# Walking a nanobody across the surface of a response regulator

The surface covered by this nanobody centred on a helix with two kinds of chemistry: a hydrophobic patch of valine, leucine and methionine, and a run of acidic side chains. A neighbouring strand and loop offered exposed backbone and more nonpolar surface. The target was a two-component response regulator from the Rhizobium/Agrobacterium group, possibly a single domain of it.

Target sequence: MNVLVLEDDVLLAMDVEDYLIEQGHQVVGPFARIPQALAAIREGRIDGAILDLNLNGELSFPVIEALQERGIPLIVCSGYAELPELKATLAGLPLIAKPWNPQKMSMLMDEHFPALPERRAASN

Starting nanobody: QLQLVESGGGLVQAGGSLRLSCTASGSTRSMGWFRQGPGKEREFVAVIFLGSGVIYYVDSVKGRFTISRDNAKNTLYLQMNSLKSEDTAVYYCAARSRESFGEFYWGKGTRVTVSS

Backbone model:
């Protein structure tokens, strides 16, 4: 599955990329800035996305909106999940708190992303 | 346990060049360069995401620094050209082990001093 990653903390981006590769995904990015992520979405072939909500003070809502317009499932990584003014916009989105963990991420991806080939690979 | 060994630091005149190396003792995925200047916090410099192949630089080094990797030698490189005094720092290699989450392995660092 082609998974877009938007995260401006390079260490966290490396961690998310490594996790996704271990689960059998291909990573689009990671990107640290919104325009690069939007360009990748416009070019197509994104099956899911994992996004940081706050990119050094810039909120990733344009990317969230672009993904939702295209029906691409997404998970938001955030320390801002409880902000009152953002609650309505984030309502119904899968959220994972920082620091994320593999078990929680796996559960969210299983629930919200298409089935992975690796989850079925034992049939080979 | 993953060990990272940096080399190639030294004293160089402004406008000069240095090539840093980092050799890993075991399997890695993503690797990157970070630096810490005198009295400053550690900051990101460059990364190469091995799964995707994406390369990313901090804005202040774009066009001057080039990150590359030799997978056969398990070695990460940073070619630093057109060096400026603000590039003076201890440069650290960082890598994620394939076998763990949540922590990165860091080298001991190699010192780069750029004199005017």

All structures and binding effects described here were predicted by computation, and none was measured. Residues are numbered sequentially along each chain, without an antibody numbering scheme. Each round began from the best design so far, called the baseline, and was judged against it.

## Round 1: S30L/F49L

Two binder residues became leucine together. S30 had rested against target M14, and F49 against target A13, M14, E17 and P30. The pair of changes rendered the nanobody a weaker binder in the prediction.

No reliable pose emerged, so there were no new contacts to inspect, and this round alone could not divide the blame. The starting design remained the baseline.

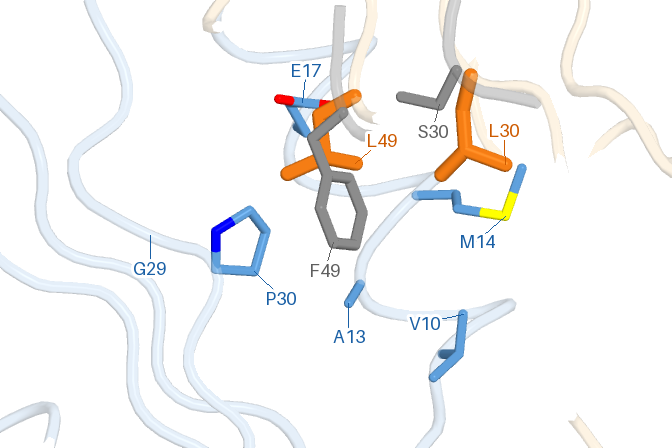
S30L/F49L laid onto the earlier pose, with old side chains gray, new ones orange, and target residues including M14, E17 and P30 blue. In every panel, a dashed line is a polar contact in that particular model; only those that persist from model to model count as bonds in the text.

## Round 2: R29K

Binder R29, which lay against target D18 and I21, became lysine. Set against the baseline, the variant's predicted binding was judged equivalent.

K29 touched only D18, and binder R98 lost its salt bridge to target E22. Neither lost contact appeared essential, but the change offered no gain and was dropped.

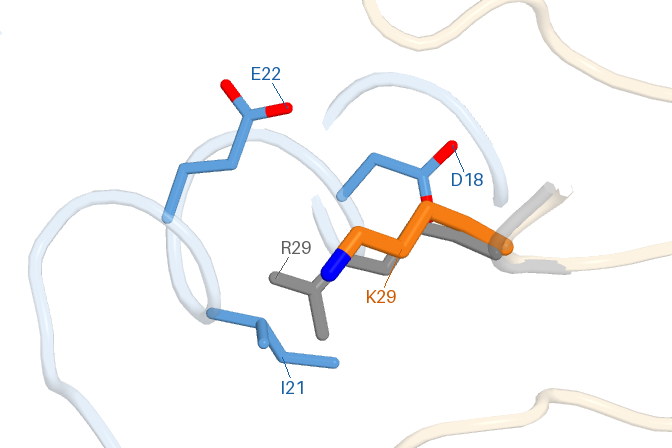
R29K beside target D18, I21 and E22.

## Round 3: G32D

Binder G32, which only grazed target M14, became aspartate. Modelled binding with G32D worsened.

The variant could not be placed on the target with confidence. Glycine has no side chain, so aspartate may have crowded M14 or put a charge where water could not reach it. Glycine stayed.

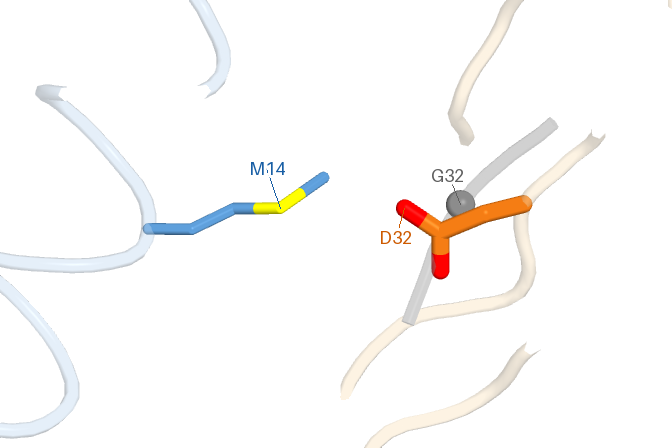
G32D near target M14.

## Round 4: R96K

Binder R96, which formed salt bridges with target D15 and D18, became lysine. In this mutant, computed target binding was greatly enhanced.

K96 still touched both aspartates, kept the bridge to D15 and added contact with target M14. Its slimmer side chain probably fitted the boundary between hydrophobic and acidic surface better, offering methylene groups to the methionine and a charged tip to the acid. R96K entered the baseline.

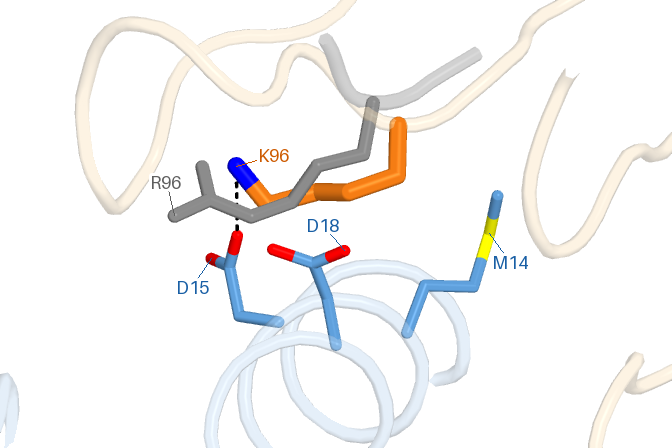
R96K among target M14, D15 and D18.

## Round 5: L50R

Binder L50, in marginal contact with target E17, became arginine. The change left the nanobody neither stronger nor weaker in predicted binding.

R50 made a backbone hydrogen bond to E17 but no salt bridge. Placing a positive charge near an acid did not ensure that they paired, and leucine was retained.

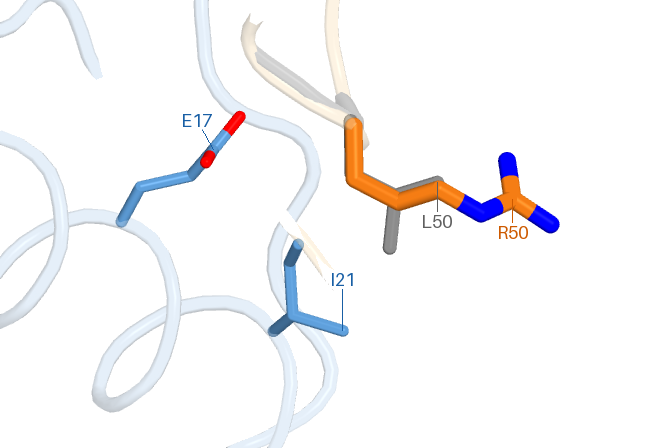
L50R beside target E17 and I21.

## Round 6: F49M

Methionine replaced binder F49, whose ring sat among target A13, M14, E17 and P30. Compared with the baseline, the variant's modelled binding was judged far worse.

M49 touched the same residues, but binder V54 lost contact with target G29, and binder G102 lost a backbone hydrogen bond to target D15. A flexible chain may have reached the same neighbours without filling the site or steadying the interface as the flat ring did. F49 stayed.

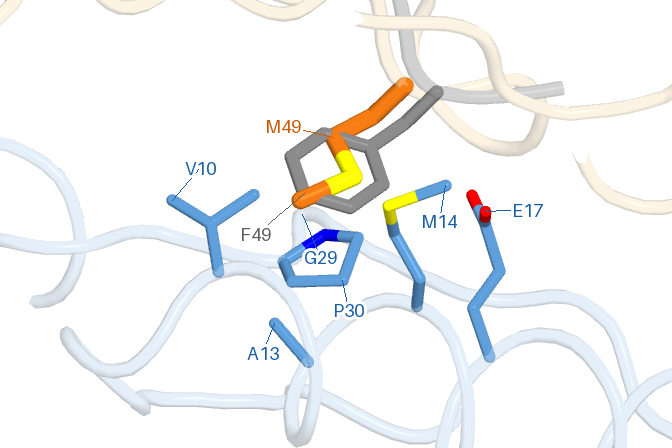
F49M among target A13, M14, E17 and P30.

## Round 7: F101K

Binder F101, which in this baseline touched target D15, W100 and P102, became lysine. Predicted binding held.

K101 formed a salt bridge with target E22 instead, while the backbone hydrogen bond from binder G102 to target D15 disappeared. The new charge pair plausibly offset the lost contacts. The change was not carried forward.

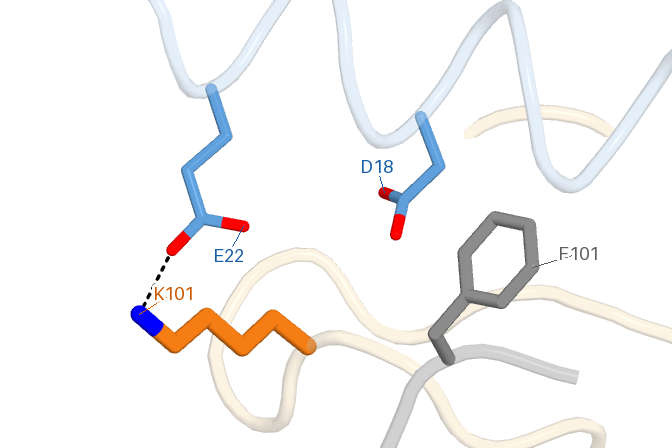
F101K near target D18 and E22, with the old binder laid onto the new pose.

## Round 8: R98K

Binder R98, by now only brushing target D18, became lysine. The mutant's computed binding was preserved.

K98 made only glancing contact with target D18 and E22. With so little engagement, the choice of basic side chain seemed unimportant, and the baseline kept arginine.

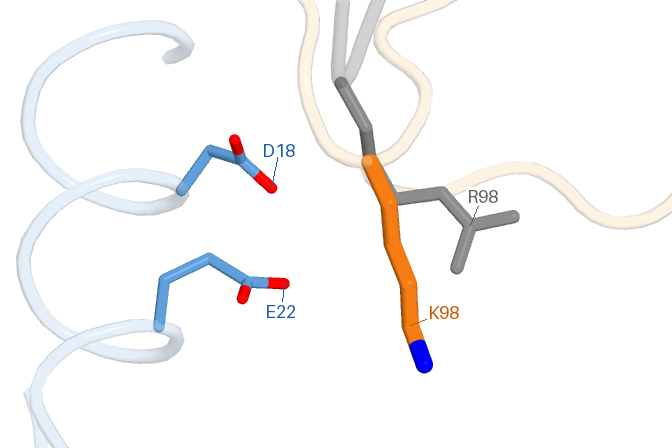
R98K near target D18 and E22.

## Round 9: F49L

Binder F49 became leucine, this time alone, removing the ring that lay against target A13, M14, E17 and P30. The change made the nanobody a far weaker binder in the prediction.

No dependable pose was found. Since methionine had also fared badly, hydrophobicity alone seemed insufficient here, and the ring's size and shape probably mattered. F49L could also have accounted for the loss in round 1, leaving the effect of S30L unknown. The baseline was unchanged.

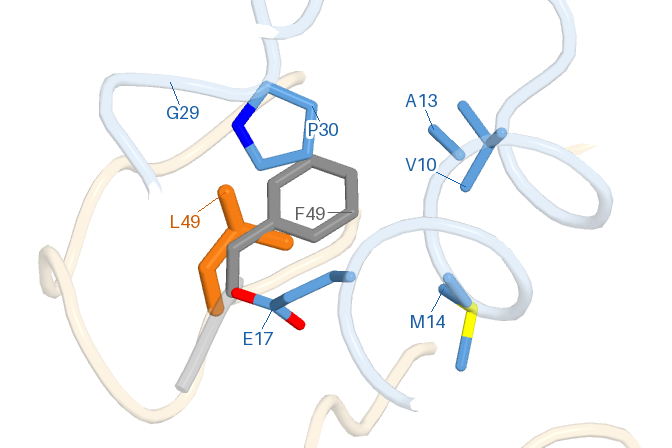
F49L laid onto the earlier pose, among target A13, M14, E17 and P30.

## Round 10: Y56F

Binder Y56 became phenylalanine, losing its hydroxyl. It had touched target F31, A32 and Q36, with hydrogen bonds to Q36 and the A32 backbone. Against the baseline, predicted binding was judged better.

F56 settled against target P30, F31 and A32. Elsewhere, binder K96 gained a salt bridge to target D18, binder F101 shifted from target D15 and W100 to D18 and Y19, and binder S30 lost a hydrogen bond to target E17. Interface hydrogen bonds must repay the cost of shedding water, so a nonpolar ring may have suited this loop better, though the wider adjustments could also have contributed. Y56F joined the baseline.

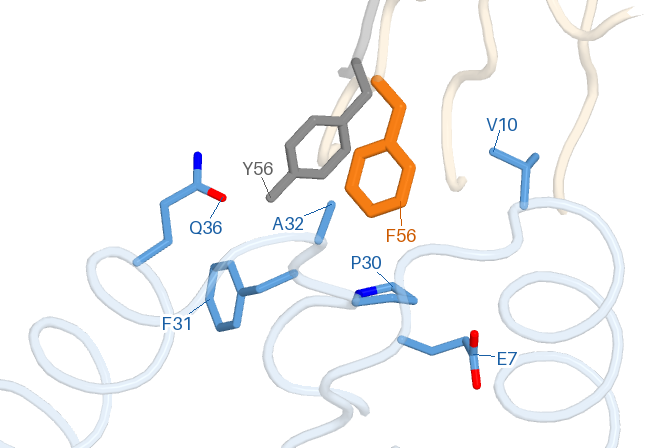
Y56F beside target P30, F31, A32 and Q36.

## Round 11: L50H

Binder L50, still just skimming target E17, became histidine. Modelled binding with L50H held steady.

Like arginine, H50 made a backbone hydrogen bond to E17. The shifts just seen at binder S30, K96 and F101 reversed without evident cost, suggesting that they had not been the main benefit of Y56F. Histidine was not adopted.

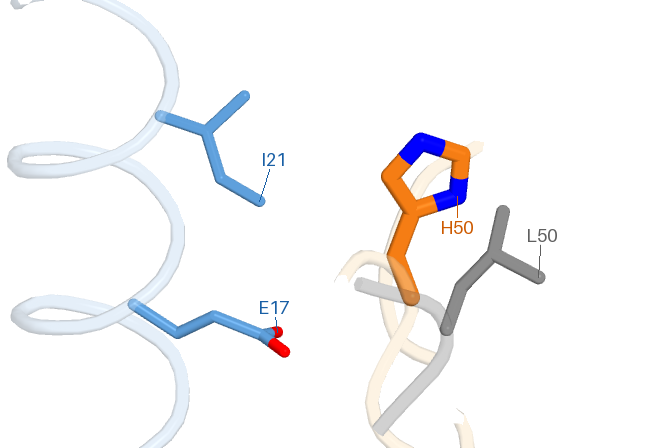
L50H beside target E17 and I21.

## Round 12: K96F

Phenylalanine replaced binder K96, which touched target M14 and formed salt bridges with D15 and D18. The mutant's predicted binding was sharply diminished.

F96 contacted the same residues but could not pair with the acids. Binder R29 also lost contact with target I21, and binder D59 and K62 lost, respectively, a salt bridge and a like-charge approach to target R33. Covering carboxylates without supplying a countercharge was the likely penalty. Lysine stayed.

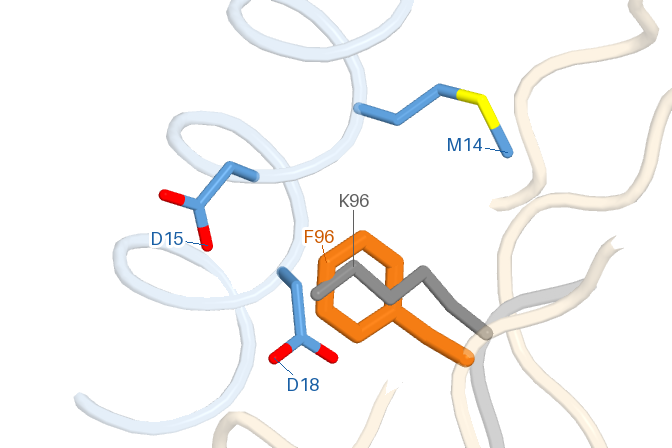
K96F among target M14, D15 and D18.

## Round 13: F104I

Binder F104, lying against target L11, M14 and D15, became isoleucine. This made the nanobody neither more nor less potent in computed binding.

I104 kept L11 and M14 and gave up D15. Unlike position 49, this position seemed content with an aliphatic side chain on the hydrophobic patch. The baseline nevertheless kept F104.

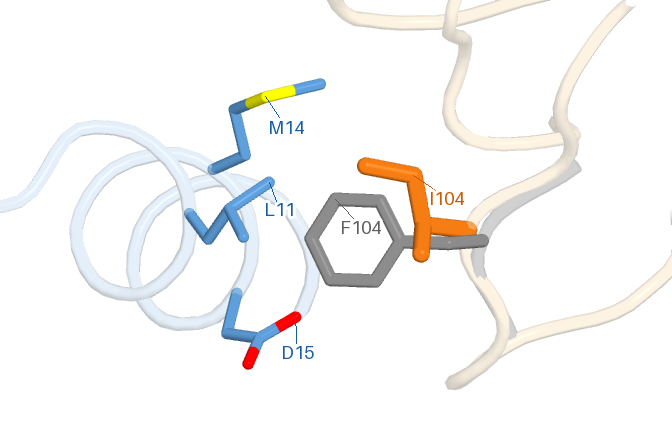
F104I beside target L11, M14 and D15.

## Round 14: F56K/K96F

Binder F56, on target P30, F31 and A32, became lysine, while binder K96, on target M14, D15 and D18, became phenylalanine. Relative to the baseline, predicted binding was judged far worse.

The nanobody adopted a different pose, with K56 forming a salt bridge to target E17 and F96 touching M14, D15 and D18 without charge pairing. K96F had been very damaging alone, so the contribution of F56K could not be separated. Neither change was kept.

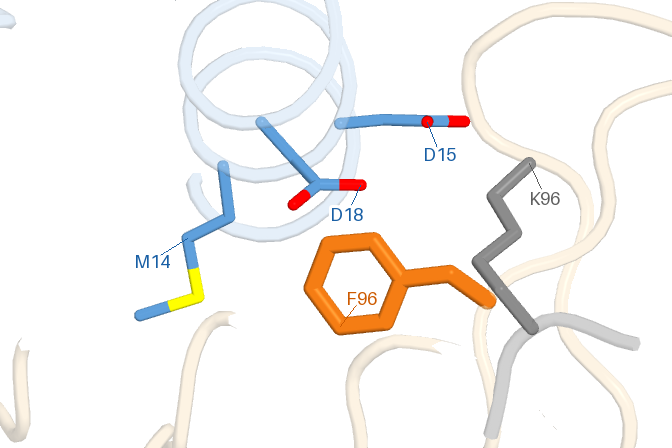
K96F near target M14, D15 and D18, with the old binder laid onto the new pose.

## Round 15: L50V/F101Y

Binder L50, at the fringe of target E17, became valine. Binder F101, then touching target D18, Y19, E22 and P102, became tyrosine. Modelled binding with the pair improved.

V50 both made a backbone hydrogen bond to E17 and nestled against it, while Y101 kept D18, Y19 and E22 but left P102. This comparison alone could not assign the credit. Both changes entered the baseline.

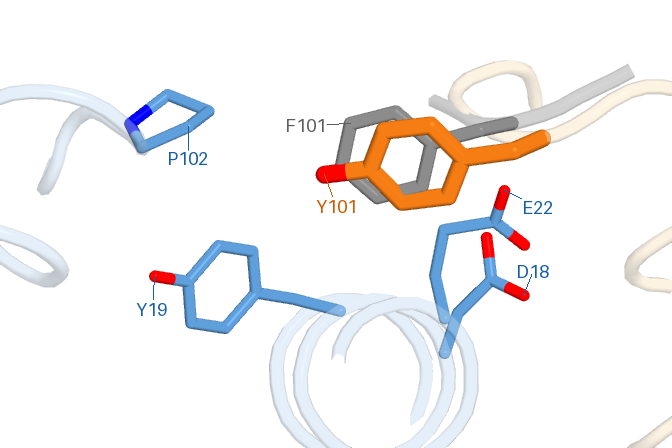
F101Y beside target D18, Y19, E22 and P102.

## Round 16: Y101F

Binder Y101, resting on target D18, Y19 and E22, was returned to phenylalanine with V50 left in place. Predicted target binding was preserved.

F101 touched the same residues, so the hydroxyl appeared dispensable and L50V was the likelier source of the preceding gain. Arginine and histidine at position 50 had made the backbone hydrogen bond without benefit, which pointed to the closer fit of the compact, branched valine against E17. The baseline kept Y101.

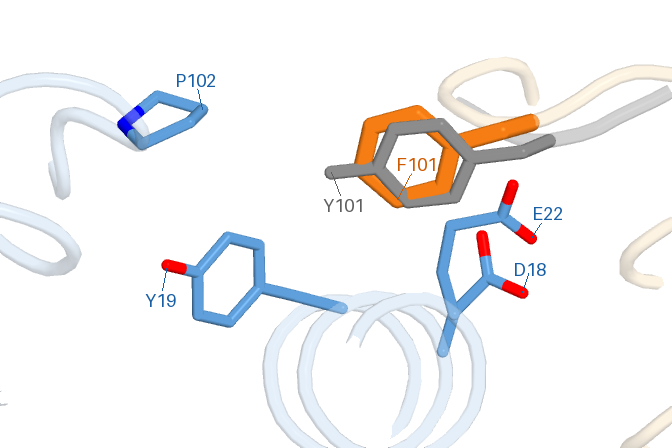
Y101F beside target D18, Y19, E22 and P102.

## The resulting design: L50V/Y56F/R96K/F101Y

The best design came from round 15. It was predicted to bind far better than the starting nanobody, and its interface was modelled with confidence.

Final nanobody: QLQLVESGGGLVQAGGSLRLSCTASGSTRSMGWFRQGPGKEREFVAVIFVGSGVIFYVDSVKGRFTISRDNAKNTLYLQMNSLKSEDTAVYYCAAKSRESYGEFYWGKGTRVTVSS

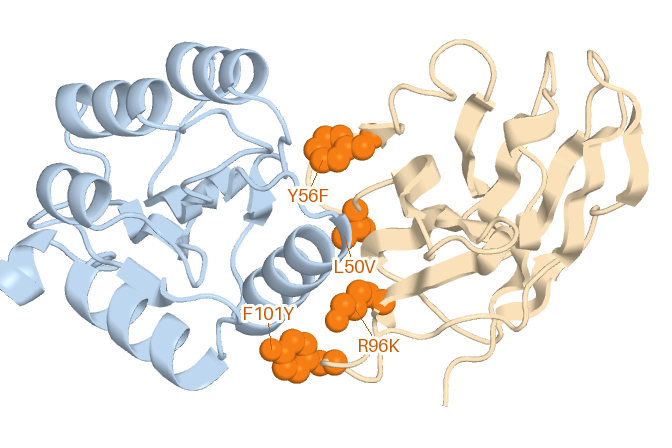
The final complex, with the target pale blue, the binder pale orange, and the side chains of L50V/Y56F/R96K/F101Y as orange spheres.

## What this target wants from a binder

The predictions depended most clearly on binder positions 49 and 96. At 49 they favored phenylalanine, seated between the target's helix and P30. At 96 they favored lysine, which lay against target M14 while pairing with D15 and D18. Further gains came with phenylalanine at 56, against target P30, F31 and A32, and probably with valine at 50, against target E17.

Around these, binder F34, F44, V47, F104 and W106 covered the hydrophobic patch of target V10, L11 and M14, while binder S52 hydrogen-bonded to the backbone of target V27 and G29. Of this group only 104 was varied, and it accepted isoleucine. Binder positions 29 and 98 took either arginine or lysine, and 101 tolerated phenylalanine, tyrosine or lysine.

The predictions disfavored leucine or methionine at binder position 49, an uncharged ring at 96, and aspartate in place of binder G32. Extra positive charge near the acidic helix brought no gain by itself. The favored binder covered the nonpolar surface with well-fitting side chains and placed a lysine where that surface met the aspartates.